# Reading a minibinder's interface with ParE, mutation by mutation

The starting design was a helical minibinder of 94 residues, directed at the plasmid stabilization protein ParE from Alphaproteobacteria. All structures and binding outcomes here came from computational prediction, not from measurement.

Target sequence: MTWRLTKAANADLVRILRESKKLFGAVRAAAYGREFRAAFDFLAEHPRAARERRDLSPPVRLHPVRSHVIVYVVDESDDVAVVRIRHAREDWIVNPV

Starting design: GRRELERRREELLERLDEIFDRAYERAERAGRDEEAARLFRDAIFFLGGQDPEEGRRFLARLLDDFSRFYDEEEKERMRRIMEELEEVERALRQ

Predicted complex (target, then binder):
């Protein structure tokens, strides 16, 4: 089981980590990047660790990393597709993707 | 000692980060947003990595896949830094 980021999720990750690097420096941003990478690896090992939120449109699974939330789905090959990475206090409930 | 080796490793990573930043800016200016994003992601994952084998693979990709965004001096510097990082990491394993 593997993980991948969609184009949008990759752009989200880069924006978050570039902002972190600008505010806190490369060492702190790399550490945050390491936490995201560890979360992706964990989800690849346990793709259904987070329940599917069928109350959202479209249905997605949510996994928090510090102040952000990984928005992902499990595809037909049982692989993880990260579709967005949102700030925890944003209106992702309205637009999860 | 170990403390000096760790300081040297950090210095080498900072030098690579400067090269990656310039490459990122070149990719952005060229309108290559997806390539710039992949370069940045791989660079930050490399800088945050804890496994030397994985780090070596990331660094090889950063050099090879994004070579058009470095000048020749930067490529040569990256290769020298890669060799020195291997020496430092080998010494830290002892």
């Amino acid at each position: 089981m593997t993980w991948r980021l969609t184009k949008a999720a990759n752009a989200d990750l880069v924006r978050i980590l570039r902002e972190s690097k600008k505010l806190f420096g490369a060492v702190r941003a790399a550490a945050y990047g390491r936490e995201f990478r560890a979360a992706f690896d964990f989800l690849a090992e346990h793709p259904r660790a987070a329940r599917e939120r069928r109350d959202l449109s479209p249905p997605v699974r949510l996994h928090p990393v510090r102040s952000h939330v990984i928005v992902y789905v499990v595809d037909e090959s049982d692989d993880v597709a990260v579709v967005r990475i949102r700030h925890a206090r944003e209106d992702w409930i309205v637009n999860p993707v | 000692g170990r403390r000096e080796l760790e300081r040297r490793r950090e210095e080498l990573l900072e030098r690579l980060d400067e090269i990656f930043d310039r490459a990122y800016e070149r990719a952005e200016r060229a309108g290559r947003d997806e390539e710039a994003a992949r370069l940045f992601r791989d660079a930050i994952f490399f800088l945050g990595g804890q496994d030397p084998e994985e780090g070596r693979r990331f660094l090889a990709r950063l050099l090879d896949d994004f070579s058009r965004f470095y000048d020749e001096e930067e490529k040569e510097r990256m290769r020298r830094i890669m060799e020195e990082l291997e020496e430092v990491e080998r010494a830290l394993r002892q």

The binder's second helix lay across a helical face of ParE, with binder F40 against target V14, L17 and R18, binder I44 against A29 and A30, and binder F45 against L13, G33 and R37. Around this patch, acidic binder residues formed salt bridges: D17 and D21 with target K21, E34 with K7, and E54 with R37. Mutated positions always refer to the binder.

## 1. Positions 10, 13 and 44

The first trial changed E to D at position 10, L to I at 13 and I to M at 44, and predicted affinity held level. Binder D10 and I13, in the first helix, picked up target V27. The longer, flexible M44 kept target A29 and traded A30 for L17 and K21. These contacts brought no net benefit, and the starting design stayed.

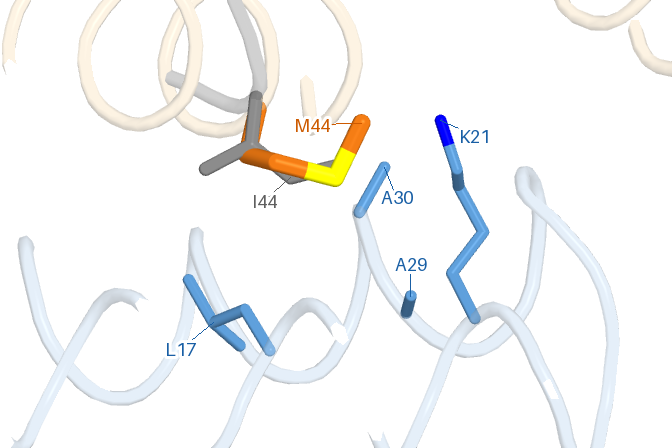
I to M at position 44 near target L17, K21, A29 and A30, with the old side chain gray, the new one orange and target residues blue. Dashes in these pictures mark polar contacts in a single prediction; a bond that most other predictions lack is treated as absent in the text.

## 2. Positions 34, 50 and 54

With E to D at position 34, Q to E at 50 and E to D at 54, the design came out behind in the prediction. Binder D34 still paired with target K7, and E50, in a loop, formed a salt bridge with target R34. The shorter D54, in the third helix, lost target R37, which may have contributed.

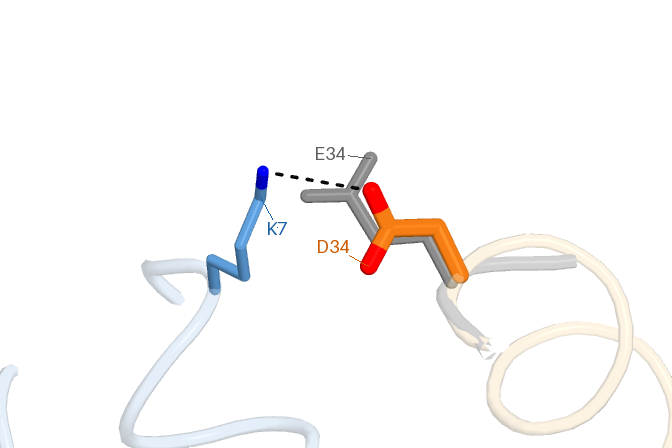
E to D at position 34 beside target K7.

## 3. Positions 38, 41 and 48

Mutating R to S at position 38, R to L at 41 and G to L at 48 gave far lower predicted affinity. Binder L41 lay against target L13 and V14, but its hydrocarbon side chain could not replace arginine's hydrogen bond to N10. Binder L48 touched target R34 without the backbone hydrogen bond that glycine had made. Losing these polar links plausibly outweighed the added packing.

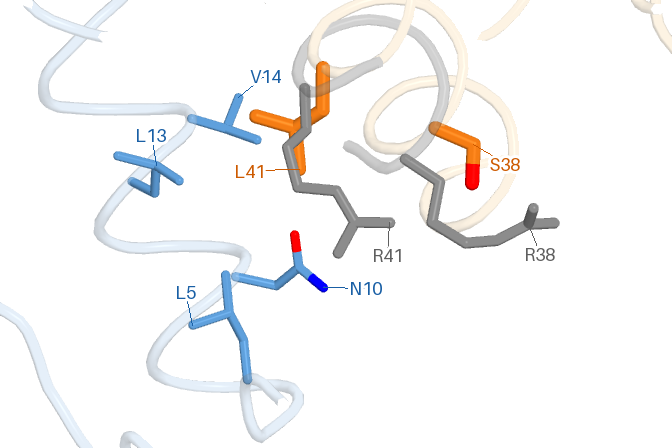
R to L at position 41 and R to S at 38, with target L5, N10, L13 and V14.

## 4. Positions 21, 44 and 58

Predicted affinity was lower after D to Q at position 21, I to L at 44 and F to W at 58. Neutral binder Q21 offered target K21 a hydrogen bond in place of a salt bridge. Binder L44 exchanged target A29 for L17, and the bulkier W58 only grazed target R37, where phenylalanine had rested. Any of these could have been costly.

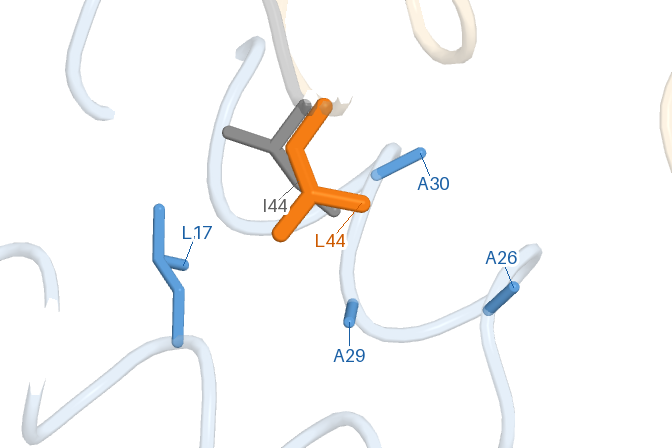
I to L at position 44 among target L17, A26, A29 and A30.

## 5. Positions 40 and 50

The pairing of F to Y at position 40 with Q to E at 50 finished behind the starting design in the prediction. Binder Y40 retained target V14 and R18 but left L17, and its added hydroxyl found no steady partner. Binder E50 hardly reached target R34, and I44 lost target A29. The central packing appeared to have loosened.

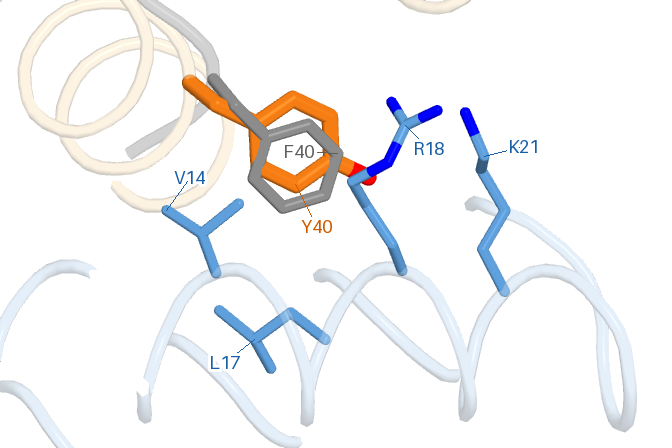
F to Y at position 40, with target V14, L17, R18 and K21.

## 6. Positions 41 and 44

After R to T at position 41 and I to M at 44, predicted affinity was higher. The small binder T41 preserved both the hydrogen bond to target N10 and the contact with L13, while removing a positive charge near a basic surface. Binder M44 added target L17 to A29 and A30, and binder E10 and L13 settled against target V27, although E54 lost target R37.

Methionine had brought no gain in trial 1's company, so threonine or the combination may have mattered. Both mutations were carried forward in the best design so far.

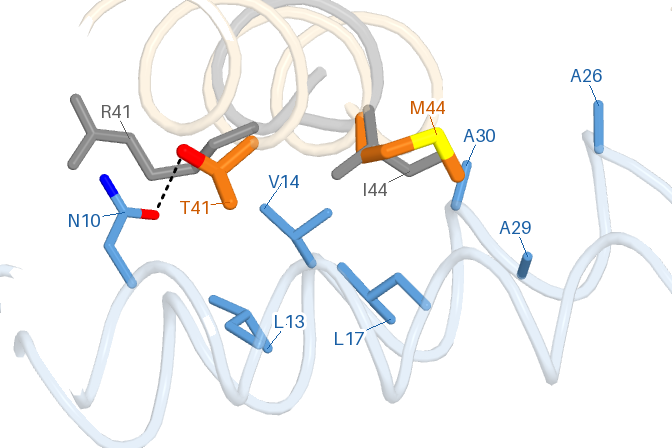
I to M at position 44 and R to T at 41, with target N10, L13, V14, L17, A26, A29 and A30.

## 7. Positions 14 and 50

Changing E to V at position 14 and Q to E at 50 left predicted affinity about where it was. Binder V14 skimmed target V27 as glutamate had, and E50 only brushed target R34. Neither engaged the target much, and neither was kept.

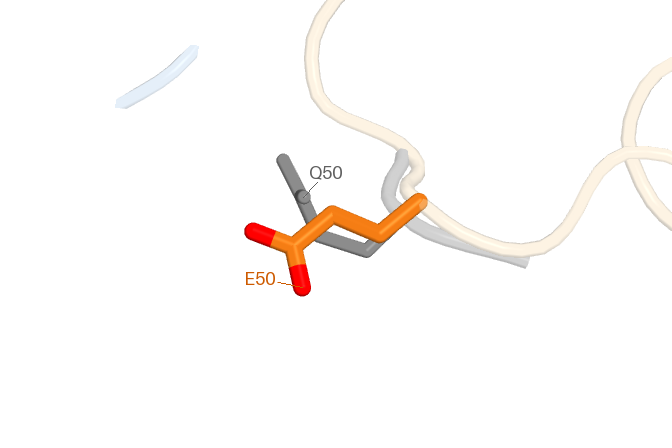
Q to E at position 50, with no target residue close enough to draw.

## 8. Positions 10 and 17

This trial, E to K at position 10 with D to E at 17, fell behind in the prediction. Binder K10 left target V27, as did binder L13. The longer E17 kept the salt bridge to target K21 but stopped nestling against K21 and A26. The first helix seemed less well seated, even though the third regained target R37.

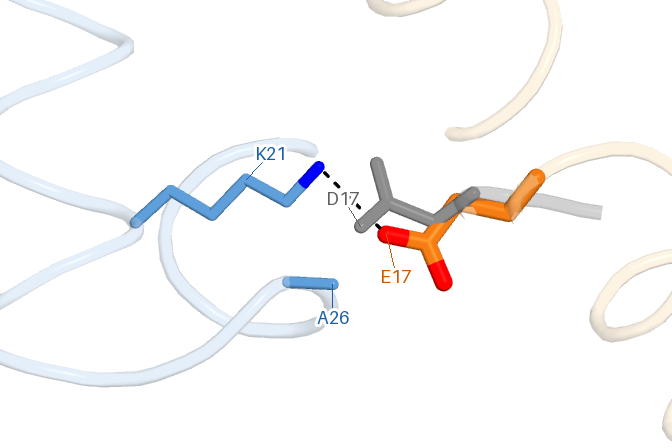
D to E at position 17 near target K21 and A26.

## 9. Positions 38, 40 and 50

Combining R to W at position 38, F to Y at 40 and Q to E at 50 made predicted affinity much lower. The large binder W38 spread over target L5, T6 and N10, and new salt bridges formed to target R18. Yet binder Y40 again lost target L17, T41 lost L13, and E50 had no steady partner. Gains at the rim may have come at the centre's expense.

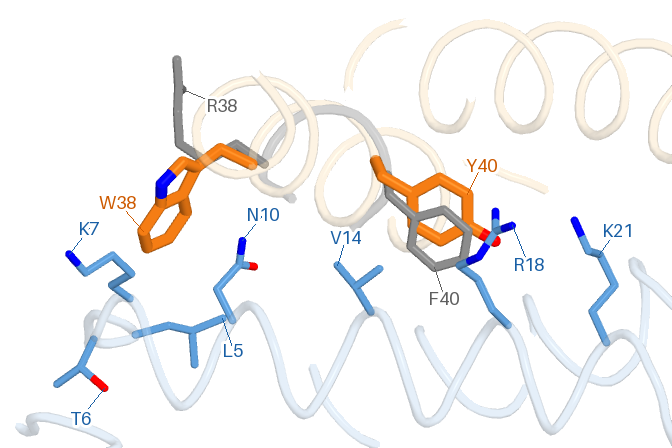
F to Y at position 40 and R to W at 38, with target L5, T6, K7, N10, V14, R18 and K21.

## 10. Positions 40, 48 and 54

A variant with F to M at position 40, G to E at 48 and E to Y at 54 came out far behind in the prediction. It had no reliable placement on ParE, so its contacts could not be read. Removing the ring that covered target V14, L17 and R18 was one possible cause; crowding target A30 and R34 with a side chain at 48 was another.

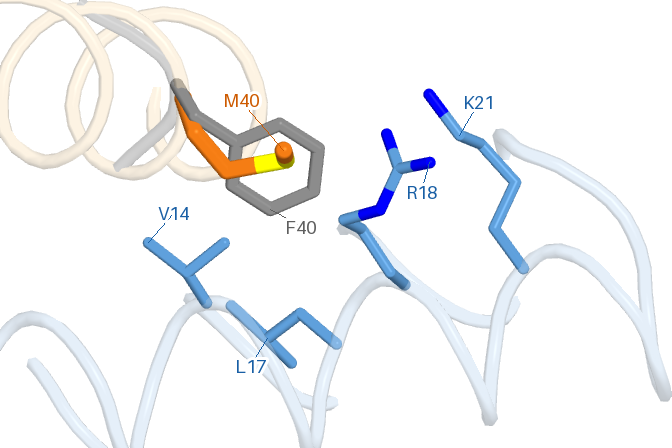
F to M at position 40, with the variant laid onto the earlier pose beside target V14, L17, R18 and K21.

## 11. Positions 40, 50 and 58

With F to Y at position 40, Q to E at 50 and F to I at 58, the design came out ahead in the prediction. This time binder Y40 held target V14, L17 and R18 and also hydrogen-bonded to K21. Binder E50 lay against target R34 in a salt bridge, and E54 regained target R37, which I58 touched only lightly.

The mutations at 40 and 50 had both appeared in trials 5 and 9, so context evidently mattered; perhaps the smaller residue at 58 let its neighbours settle. All three were carried forward in the best design so far.

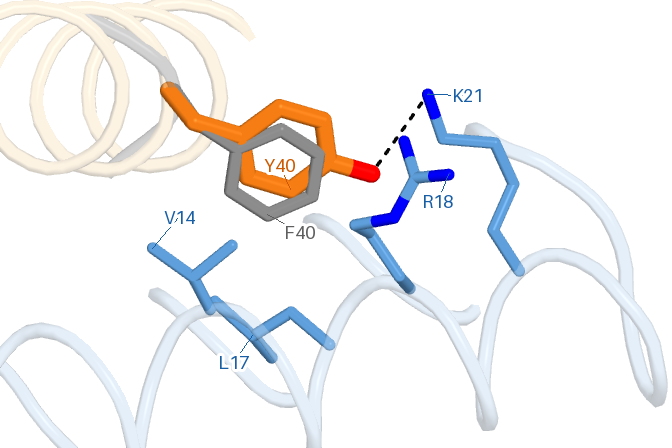
F to Y at position 40 amid target V14, L17, R18 and K21.

## 12. Positions 20 and 34

Predicted affinity dropped steeply with F to G at position 20 and E to D at 34, and the binder's placement became uncertain. Binder F20 had made no steady contact with ParE, but it may have supported the binder's own fold. Glycine removes that bulk and tends to destabilize helices.

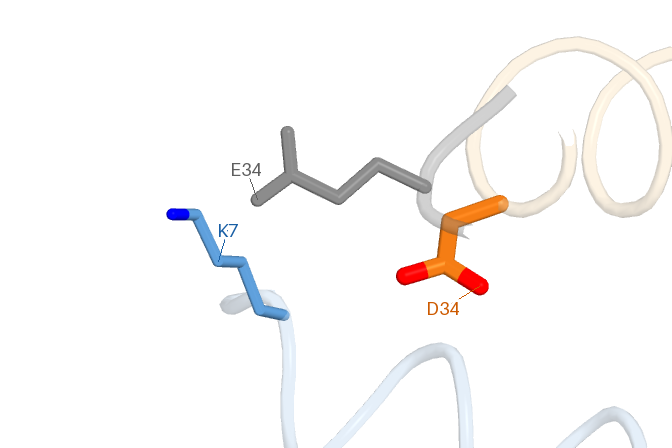
E to D at position 34 near target K7, with the variant laid onto the earlier pose.

## 13. Positions 34 and 54

Shortening E to D at both position 34 and position 54 produced a tie in the prediction. The aspartates kept the salt bridges to target K7 and R37, respectively, suggesting that here charge mattered more than length. This also pointed to the glycine as the likelier problem in trial 12. The glutamates stayed.

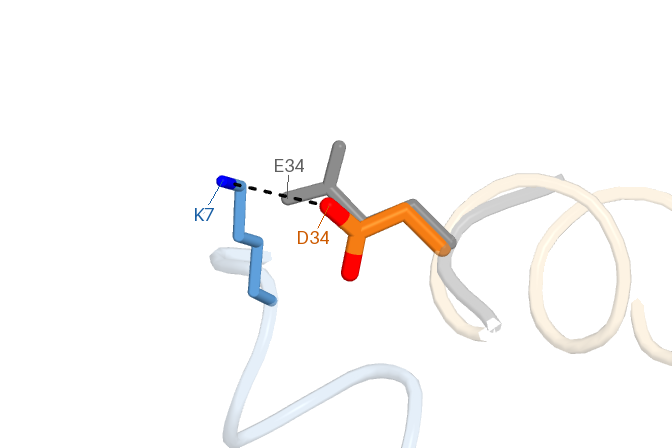
E to D at position 34 facing target K7.

## 14. Positions 21 and 38

D to K at position 21, together with R to H at 38, put the design well behind in the prediction. The binder moved to a different pose, where its H38 hydrogen-bonded to the backbone of target R48 and lay against A50 and R51. In the old pose, the new lysine would have faced target K21, so repulsion may have encouraged the move.

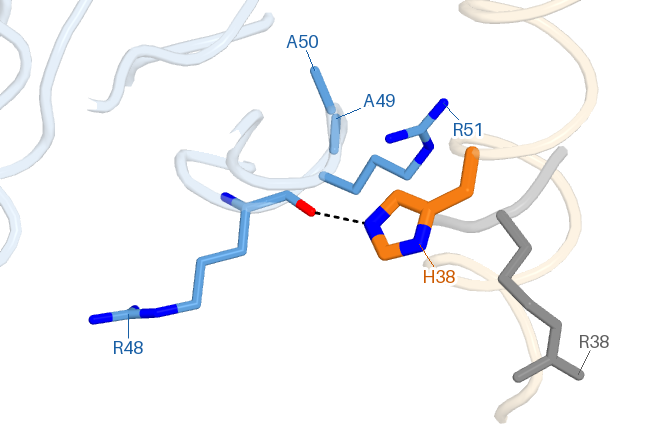
R to H at position 38 near target R48, A49, A50 and R51, with the old binder laid onto the new pose.

## 15. Positions 40, 45 and 50

Predicted affinity was far lower for Y to W at position 40, F to H at 45 and E to Y at 50. No dependable pose emerged. Tryptophan may have been too large for tyrosine's site, histidine too polar for the surface around target L13 and G33, and tyrosine at 50 lacked the charge to pair with target R34. Their separate effects remained unknown.

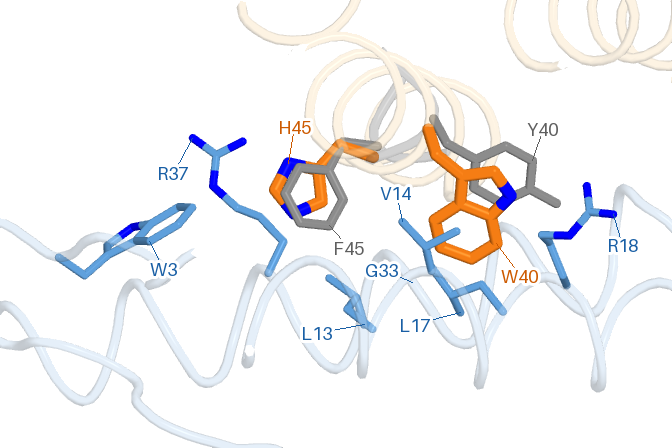
Y to W at position 40 and F to H at 45, laid onto the earlier pose with target W3, L13, V14, L17, R18, G33 and R37.

## 16. Positions 17, 34 and 54

The mutations D to V at position 17, E to L at 34 and E to R at 54 lowered predicted affinity. Binder V17 still rested on target K21 and A26 but could form no salt bridge, L34 lost target K7, and R54 brought a positive charge close to target R37. Binder Y40 also lost its hydrogen bond. Together, these suggested that ParE's basic rim favored acidic partners.

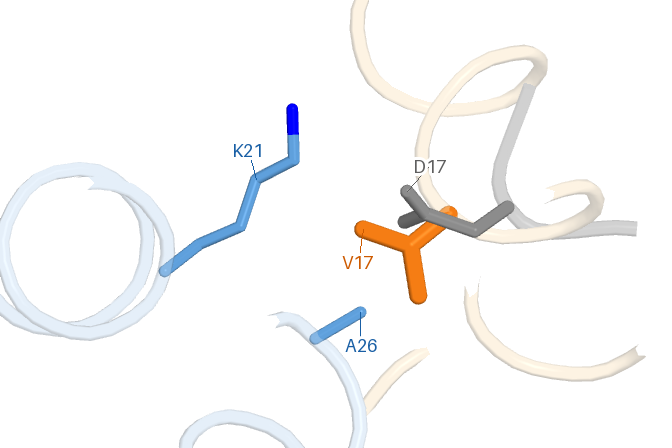
D to V at position 17 beside target K21 and A26.

## 17. Positions 45 and 58

Taking F to Y at position 45 and I to L at 58 left the design behind in the prediction. Binder Y45 withdrew from target L13, G33 and F40 and hydrogen-bonded with target R34 through a backbone contact, while L58 barely met R34. Binder T41 lost its bond to target N10. The hydroxyl probably suited phenylalanine's largely nonpolar site poorly.

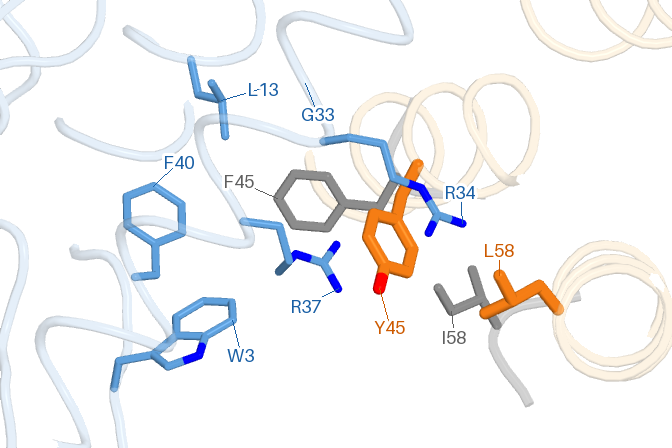
F to Y at position 45 and I to L at 58, with target W3, L13, G33, R34, R37 and F40.

## 18. Positions 21, 37 and 47

For D to N at position 21, A to L at 37 and L to Y at 47, predicted affinity fell sharply, with no trustworthy pose. Binder A37 had sat close against target N10, where leucine may not have fitted. Asparagine also removed a charge facing target K21, and tyrosine added bulk near target A30.

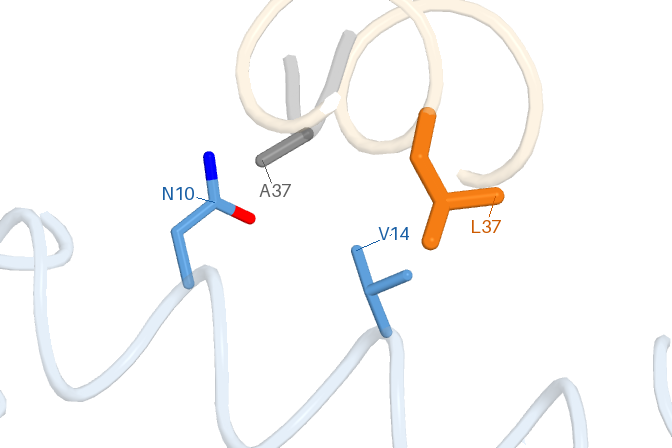
A to L at position 37 near target N10 and V14, with the variant laid onto the earlier pose.

## 19. Positions 45 and 54

F to Y at position 45 with E to L at 54 landed far behind in the prediction, and the binder could not be placed with confidence. Leucine could not form the salt bridge to target R37, which may have compounded the poor fit of tyrosine suggested by trial 17.

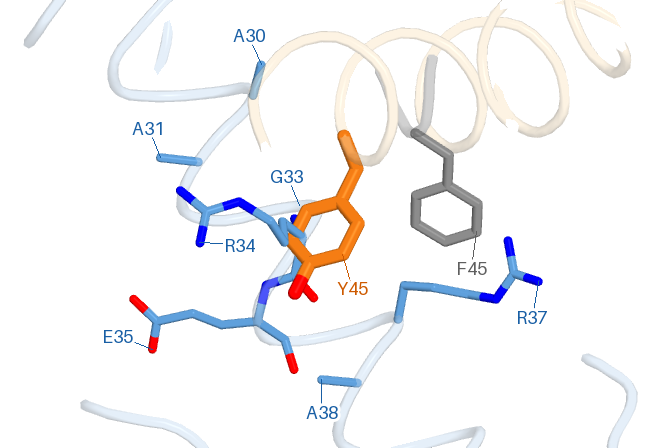
F to Y at position 45, laid onto the earlier pose with target A30, A31, G33, R34, E35, R37 and A38.

## What ParE wants from a binder

The best design overall came from trial 11, with a confidently modelled interface and higher predicted affinity than the start. It carried F to Y at position 40, R to T at 41, I to M at 44, Q to E at 50 and F to I at 58.

Final design: GRRELERRREELLERLDEIFDRAYERAERAGRDEEAARLYTDAMFFLGGEDPEEGRRILARLLDDFSRFYDEEEKERMRRIMEELEEVERALRQ

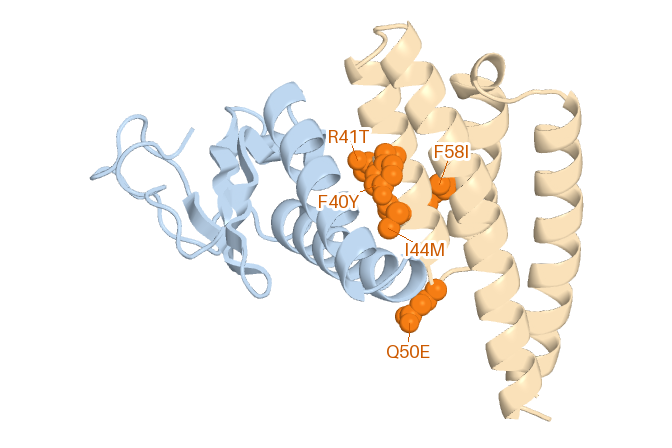
The final complex, with the target pale blue, the binder pale orange and side chains that differ from the start as orange spheres.

The predictions favored a snug, largely nonpolar centre on the binder's second helix. Position 40 suited an aromatic ring over target V14, L17 and R18, with tyrosine doing well when it also reached K21. Methionine at 44 spanned target L17, A29 and A30, and phenylalanine at 45 covered target L13, G33, R37 and F40. Position 41 suited a small hydrogen-bonding partner for target N10, and 37 and 48 appeared best left small.

Around that centre, the predictions favored acids: binder 17 and 21 for target K21, 34 for K7, 50 for R34 and 54 for R37. They argued against positive charges facing these residues, polar rings at 45, and glycine at the apparently structural position 20. Because mutations came in groups, these preferences remain inferences, and the same side chain could fare differently with different neighbours.